Side chains at the interface of a YczG minibinder

The surface this binder covers on the HTH-type transcriptional regulator YczG is made of helices and adjoining loops from near both ends of the chain. The binder is a helical miniprotein of 71 residues.

Target sequence: MRIPSHPARRDIQLSGVFHALSDPARLAIVAQLGADGERYCSELDVRLSKSTLSHHLKVLREAGVTWTRIDGTRRLTALRRDDLDALFPGLLPAVLGAAAQPAGGA

Starting binder: GPAEAAETRRNLREARRMIKELGEREEKRDLAREAYRFYLDLKRKAKSKDAAERKMMRIQLGYLLRLLAAA

Structure prediction before any mutation:
Amino acid sequence: MRIPSHPARRDIQLSGVFHALSDPARLAIVAQLGADGERYCSELDVRLSKSTLSHHLKVLREAGVTWTRIDGTRRLTALRRDDLDALFPGLLPAVLGAAAQPAGGA
Amino acid sequence: GPAEAAETRRNLREARRMIKELGEREEKRDLAREAYRFYLDLKRKAKSKDAAERKMMRIQLGYLLRLLAAA
């Protein structure tokens, strides 16, 4: 069983976060997580194969955008909202606004 | 198109200006450095032949501008 790795808050880099958010699929994943707390990975409505979804979740996790927690045979994922808000004020509102309606405060 | 490209150039110039001002604040220097690295990546992507990549770049440039305004 592979234990998910996560960067510590102080090791999260802006360039890594924005790189992780540079893909439409990952932006859609983040938008769904923005509405709620933890979500089972199987509950994400993103029209991706399981292997493709797993890759995107790994990219988000390793960048520090999401937590992944093992729950039996399933994985739960959530935004690291407290960490991202502390490090990069305004980032998550901008991303979530753009994902829901791209015309926001640009 | 030409209007889209012109708007992108204006937004890149504005982001660069805001990053410079942010970097003048000692406590924000690390954030400014990371923002600059991302800005360079967006500048490169603005020249991409891939229309989807250019559209994503414009969205990400909007993120950057909002982050810089809030910082």
């Amino acid at each position: 069983m592979r234990i998910p790795s996560h960067p510590a808050r102080r090791d999260i880099q802006l360039s890594g976060v924005f790189h992780a958010l540079s893909d439409p699929a990952r932006l859609a994943i983040v938008a769904q997580l923005g509405a709620d707390g933890e979500r089972y990975c199987s509950e994400l409505d993103v029209r991706l194969s399981k292997s493709t979804l797993s890759h995107h979740l790994k990219v988000l996790r390793e960048a520090g955008v999401t937590w992944t927690r093992i729950d039996g045979t399933r994985r739960l994922t959530a935004l690291r909202r407290d960490d991202l808000d502390a490090l990069f004020p305004g980032l998550l509102p901008a991303v979530l606004g753009a994902a829901a309606q791209p015309a926001g405060g640009a | 198109g030409p209007a889209e490209a012109a708007e992108t150039r204006r937004n890149l110039r504005e982001a660069r200006r805001m990053i410079k001002e942010l970097g003048e604040r000692e406590e924000k220097r690390d954030l400014a450095r990371e923002a600059y690295r991302f800005y360079l990546d967006l500048k490169r992507k603005a020249k991409s032949k891939d229309a989807a990549e250019r559209k994503m770049m414009r969205i990400q440039l909007g993120y950057l501008l909002r982050l810089l305004a809030a910082a």

All structures and outcomes here are model predictions, not experimental results. Each step mutates the best design so far and is compared with it, and mutations are carried forward only where stated.

Q: What does p.Leu67Ser do in the binder's third helix?

A: It is predicted to impair binding. Neither version can be placed reliably on the target, so contacts cannot say why.

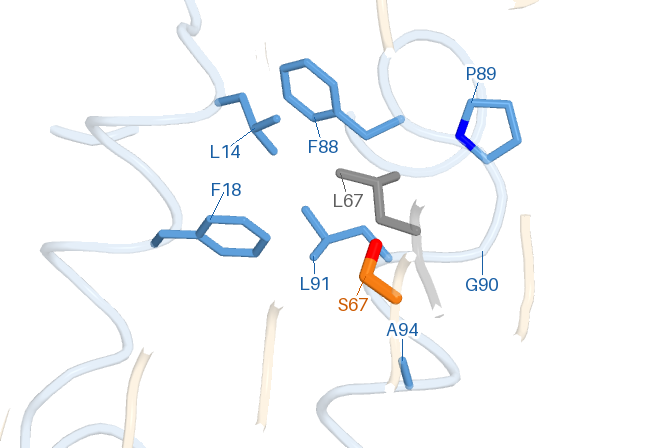
The p.Leu67Ser site, with the old side chain gray, the new one orange, and target residues including Leu14, Phe88 and Leu91 blue. Each close-up shows one of several predicted models, with close polar atoms joined by dashes; the discussion ignores those that don't recur across predictions.

Q: How do p.Leu31Ile and p.Lys45Ser fare together in the second helix?

A: Predicted affinity is about the same. The starting binder's placement is uncertain, and neither new side chain touches the target consistently.

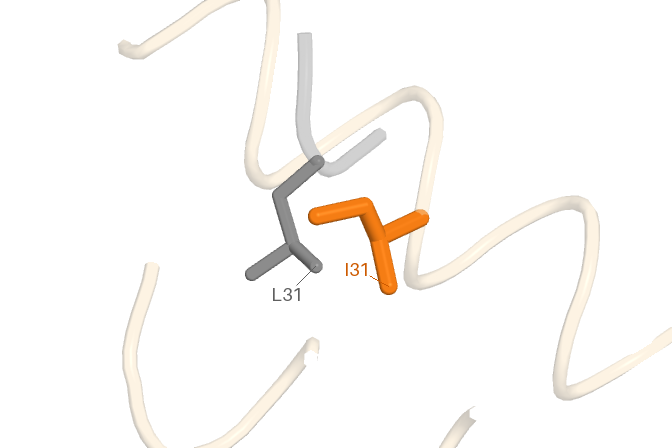
The p.Leu31Ile site, with the old binder overlaid on the new pose and no target residue near enough to draw.

Q: What about p.Leu31Gln alone?

A: This variant is inferior by the score. A polar amide replaces a hydrocarbon, but with no dependable pose before or after, the cause stays open.

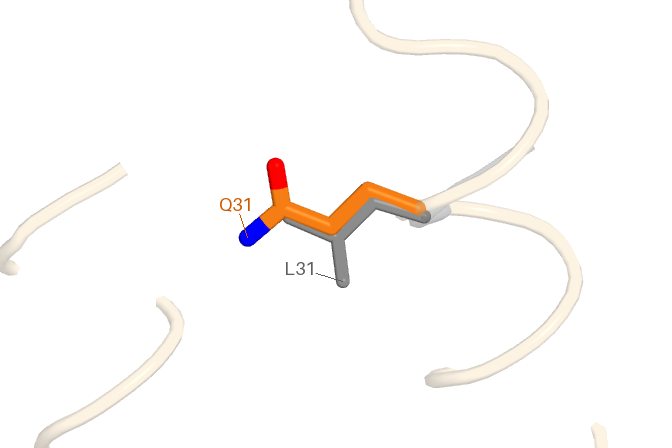
The p.Leu31Gln site, with the old binder overlaid on the new pose and no target residue in range.

Q: What follows from p.Tyr63Ile in the third helix?

A: Predicted affinity increases greatly, and the mutation is kept. With tyrosine the binder has no reliable placement, whereas Ile63 settles against the target's Phe18, Ala94, Val95 and Ala98. This nonpolar patch probably suits a compact aliphatic group better than a bulky ring bearing a hydroxyl.

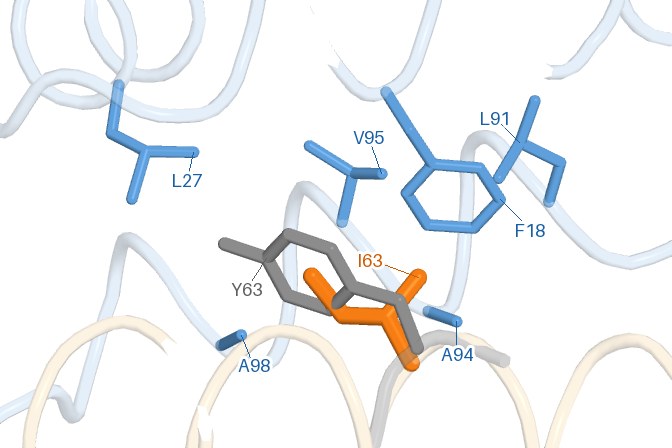
Mutation p.Tyr63Ile among target residues including Phe18, Ala94, Val95 and Ala98.

Q: How does p.Glu34Tyr fare in the second helix?

A: The variant is far less likely to bind, by the model. Glu34 lies against the target's Gln13 and Leu14 and hydrogen-bonds to the backbone of Leu14 and Ser15. With tyrosine the binder's placement becomes uncertain again, suggesting that an anchor is lost.

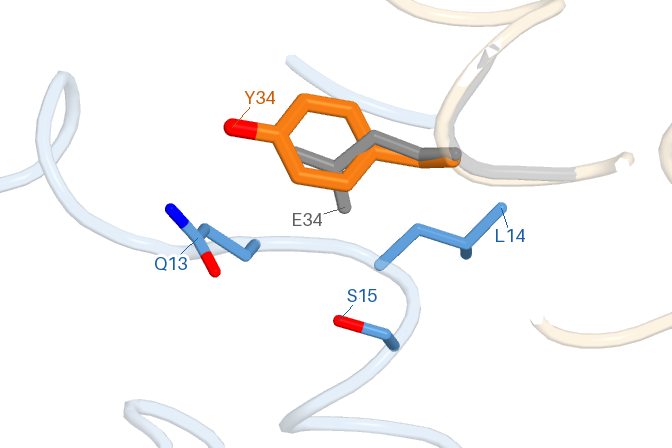
Mutation p.Glu34Tyr overlaid on the earlier pose, beside target Gln13, Leu14 and Ser15.

Q: And p.Met56His in the third helix?

A: Predicted affinity decreases sharply. Met56 rests on the target's Ser22, Pro24 and Leu27. Histidine hydrogen-bonds to the Ser22 backbone and touches Asp23 and Pro24, but misses Leu27. Among other shifts, binder Gln60 loses its bond to the target's Phe18 backbone. A polar ring seems a poor substitute for a flexible nonpolar chain.

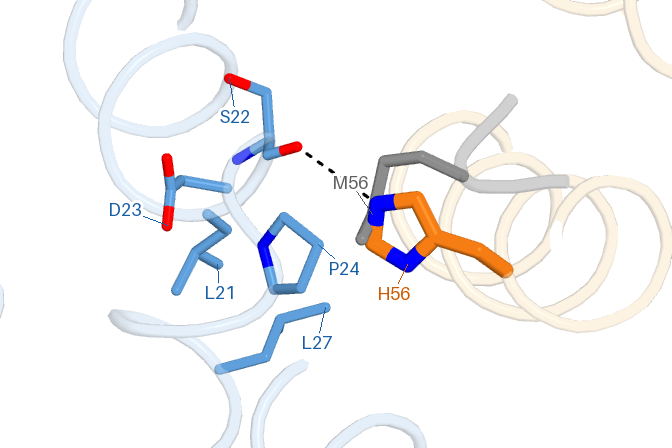
Mutation p.Met56His with target Ser22, Asp23, Pro24 and Leu27.

Q: What does p.Ala70Ser do at the end of that helix?

A: It makes little difference by the score. Alanine grazes the target's Pro89 and Gly90, while serine hydrogen-bonds to the Pro89 backbone. That bond may only repay the cost of taking the hydroxyl out of water.

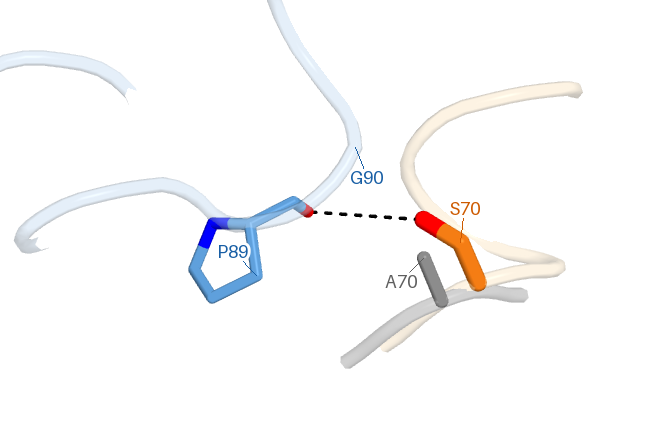
Mutation p.Ala70Ser beside target Pro89 and Gly90.

Q: What happens when p.Gln60Ser and p.Ile63Trp come together in the third helix?

A: The pair is predicted to impair binding. Serine trades glutamine's hydrogen bond to the target's Phe18 backbone for one to Ser22. Tryptophan reaches the target's Leu21 and Leu27 but leaves Ala98. Either mutation, or both, could be responsible.

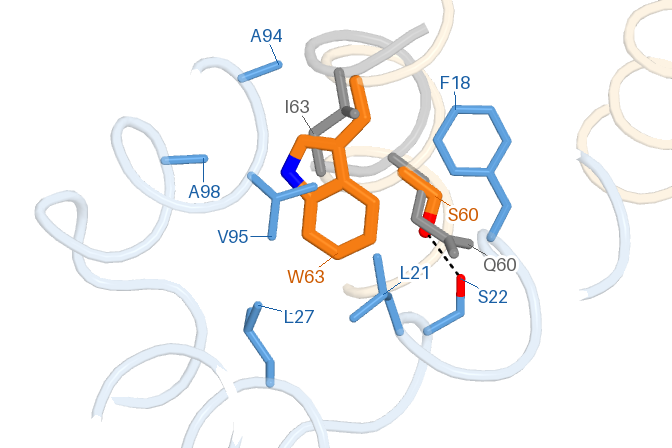
Mutations p.Gln60Ser and p.Ile63Trp with target residues including Phe18, Leu21, Ser22 and Ala98.

Q: What about p.Ala71Gln in the binder's tail?

A: It is predicted to improve binding and is carried forward. Alanine makes no lasting contact, whereas glutamine hydrogen-bonds to the backbone of the target's Pro89. Its length and amide tip plausibly let it fasten this edge of the interface.

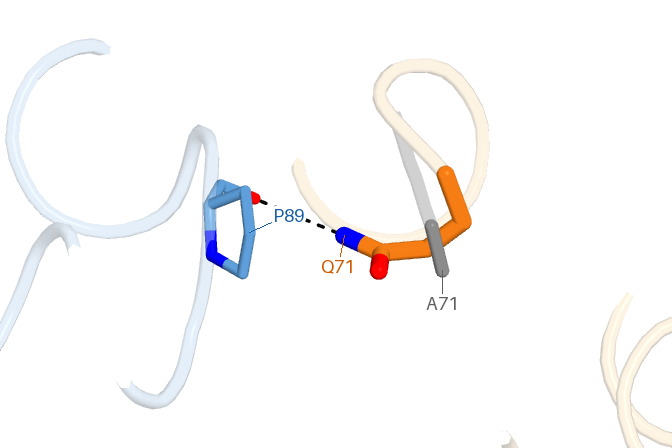
Mutation p.Ala71Gln beside target Pro89.

Q: How does p.Met56Asn compare?

A: It is inferior by the score. Methionine here spans the target's Ser22, Asp23, Pro24 and Leu27. The shorter asparagine bonds to the Ser22 backbone and leans only on Pro24, while binder Glu34 loses its bond to target Leu14. The new polar contact apparently cannot replace what is lost.

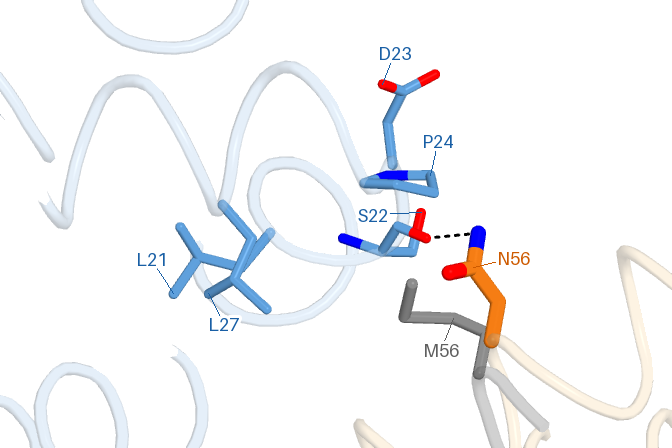
Mutation p.Met56Asn with target Ser22, Asp23, Pro24 and Leu27.

Q: What does p.Gln71Phe do to the tail?

A: It is predicted to impair binding severely. The ring cannot make glutamine's hydrogen bond and only brushes the target's Pro89. Binder Gln60 also loses its bond to target Phe18, and these losses seem to outweigh added packing by binder Leu31 and Leu64.

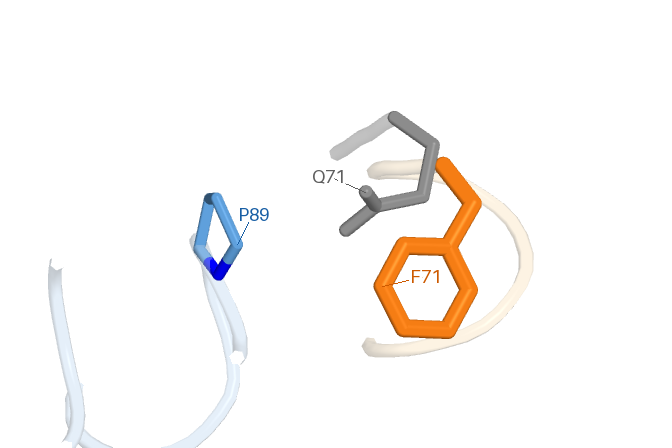
Mutation p.Gln71Phe next to target Pro89.

Q: And next door, p.Ala70Tyr?

A: Predicted affinity barely moves. Alanine just reaches the target's Gly90, while tyrosine lies against both Pro89 and Gly90. More contact need not mean a better design.

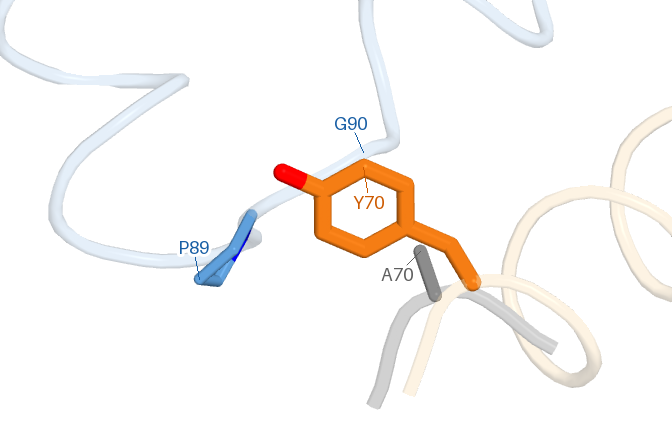
Mutation p.Ala70Tyr with target Pro89 and Gly90.

Q: What comes of p.Gln60Tyr?

A: By the model, the variant is less likely to bind. Glutamine touches the target's Ser22 and bonds to the Phe18 backbone. Tyrosine instead contacts Leu21 and Ser22 and bonds to their backbone, while binder Met56 leaves target Asp23. The serine variant also lacks the Phe18 bond, which suggests that this particular partner matters.

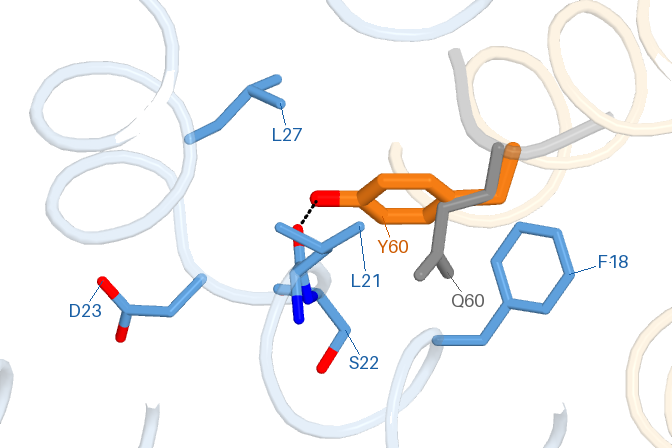
Mutation p.Gln60Tyr near target Phe18, Leu21, Ser22 and Asp23.

Q: What does reversing a charge with p.Glu34Lys do?

A: Predicted affinity decreases greatly. Lysine still touches the target's Leu14 but lacks glutamate's hydrogen bond to its backbone. The site may need an acceptor for a backbone NH, and charged lysine can only donate.

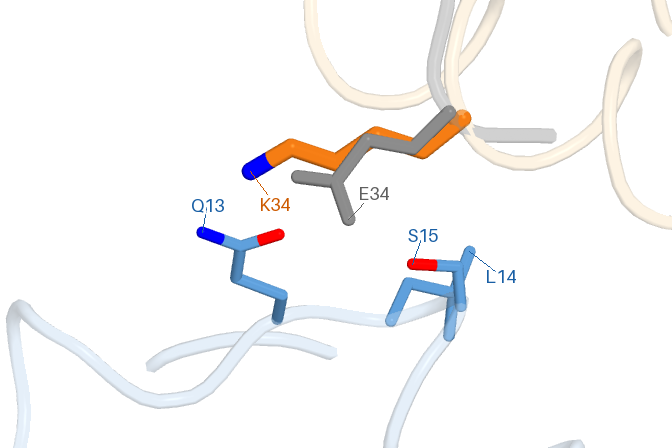
Mutation p.Glu34Lys beside target Gln13, Leu14 and Ser15.

Q: How does p.Gln71Arg fare?

A: Arginine is inferior by the score. It keeps the hydrogen bond to the target's Pro89 backbone and even adds packing there, so the contacts do not explain the result.

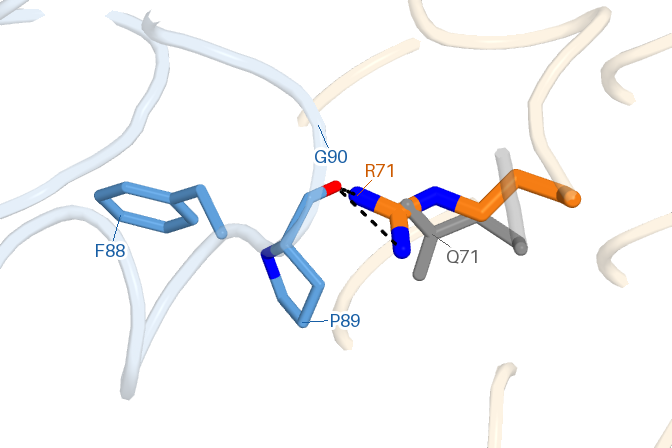
Mutation p.Gln71Arg with target Phe88, Pro89 and Gly90.

Q: What about p.Met56Tyr?

A: It is predicted to impair binding. Of methionine's target partners, Ser22, Asp23, Pro24 and Leu27, only Pro24 remains. A rigid ring probably follows this surface less well than a flexible chain.

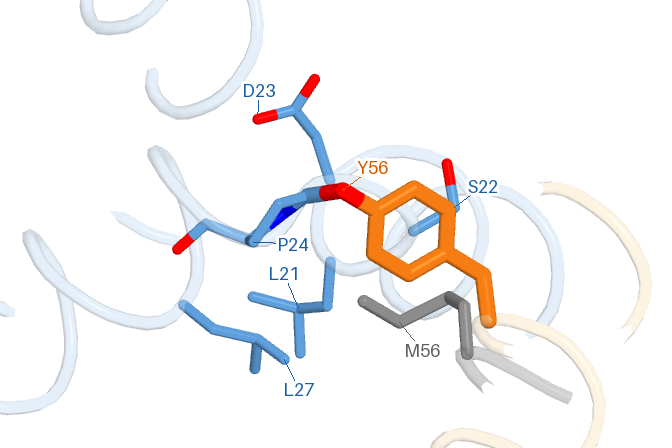
Mutation p.Met56Tyr near target Ser22, Asp23, Pro24 and Leu27.

Q: Where does p.Glu34His lead?

A: Predicted affinity decreases. Like lysine, histidine stays against the target's Leu14 without the backbone hydrogen bond. Its ring can accept such bonds, but may lack the reach or angle here.

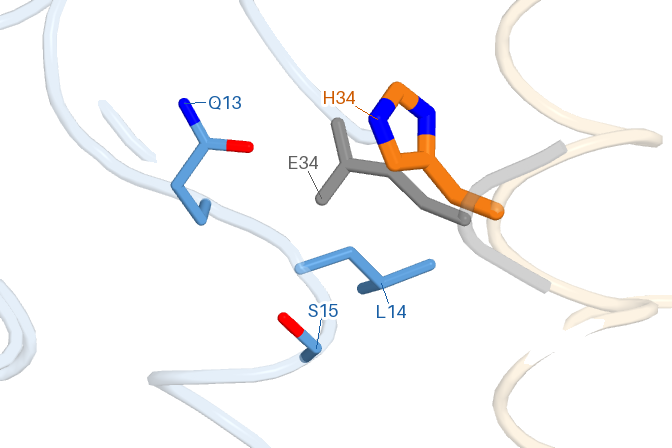
Mutation p.Glu34His with target Gln13, Leu14 and Ser15.

Q: What do p.Glu34Gln and p.Phe38Val do together in the second helix?

A: The pair is far superior by the score, and both are kept. Glutamine preserves glutamate's packing and backbone bond with the target's Leu14. Binder Phe38 touches only target Phe18, whereas Val38 meets Leu14 and Ser15 too. Binder Gln60 and Leu64 gain packing against Phe18, and Gln60 adds a bond to the target's Leu21 backbone. The smaller valine may let the helices sit closer, but neither mutation can be credited separately.

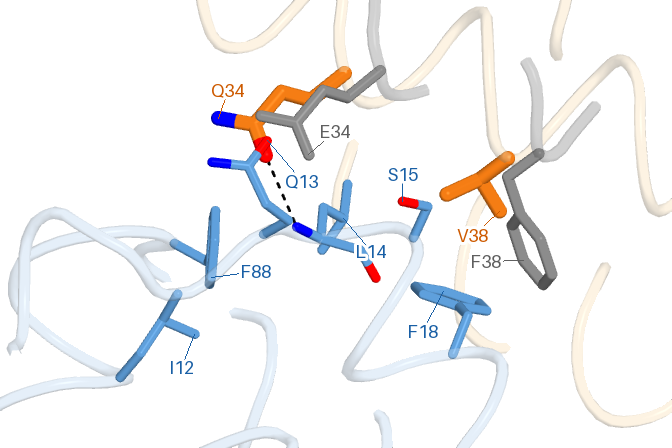
Mutations p.Glu34Gln and p.Phe38Val with target residues including Leu14, Ser15 and Phe18.

Q: How does p.Ile63Leu compare?

A: It is about as likely to bind, by the model, and isoleucine stays. Leucine keeps the target's Phe18, Ala94 and Val95 but misses Ala98, suggesting that either aliphatic shape serves.

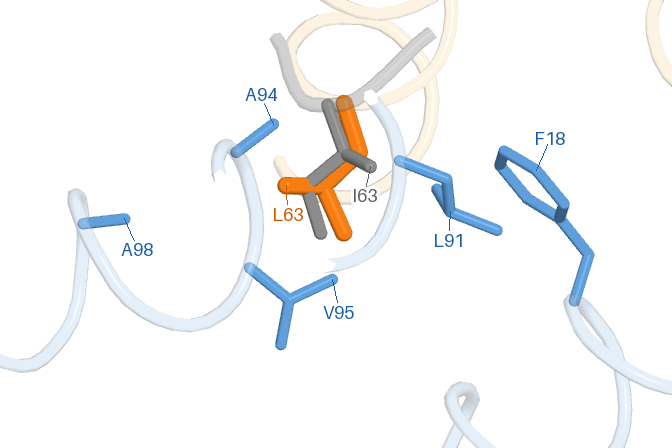
Mutation p.Ile63Leu among target Phe18, Leu91, Ala94, Val95 and Ala98.

The best design overall carries p.Glu34Gln, p.Phe38Val, p.Tyr63Ile and p.Ala71Gln. It is far superior to the start by the score, and its interface is predicted with confidence.

Final binder: GPAEAAETRRNLREARRMIKELGEREEKRDLARQAYRVYLDLKRKAKSKDAAERKMMRIQLGILLRLLAAQ

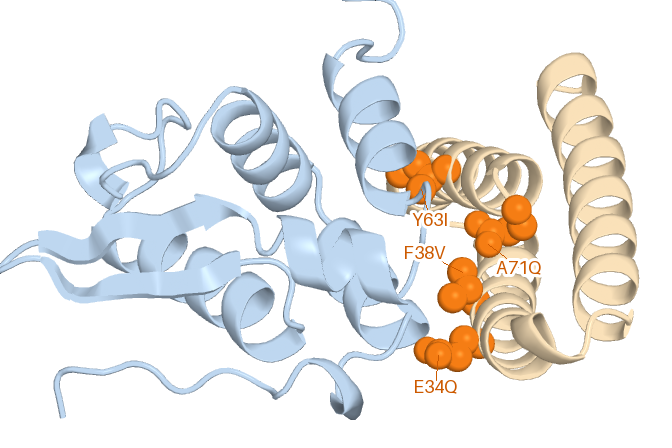
The final complex, with the target pale blue, the binder pale orange, and side chains that differ from the start as orange spheres.

What, then, does YczG want from a binder? The predictions favor aliphatic side chains around the target's Phe18 and Leu14: isoleucine or leucine at binder position 63, and valine at 38, tested only together with Gln34. Binder Leu31, Leu64 and Leu67 extend this nonpolar cover as far as target Phe88 and Leu91, and binder Arg66 rests on target Ala94. Flexible methionine is preferred at binder position 56, against the target's Ser22 and Pro24.

Around that core, the predictions favor glutamines that hydrogen-bond to the target's backbone: binder Gln34 to Leu14, Gln60 to Phe18 and Leu21, and Gln71 to Pro89. Binder position 70 tolerates alanine, serine or tyrosine. The predictions disfavor tyrosine at 34, 56, 60 or 63, histidine or lysine at 34, histidine or asparagine at 56, phenylalanine or arginine at 71, and the polar replacements tried for Leu31 and Leu67.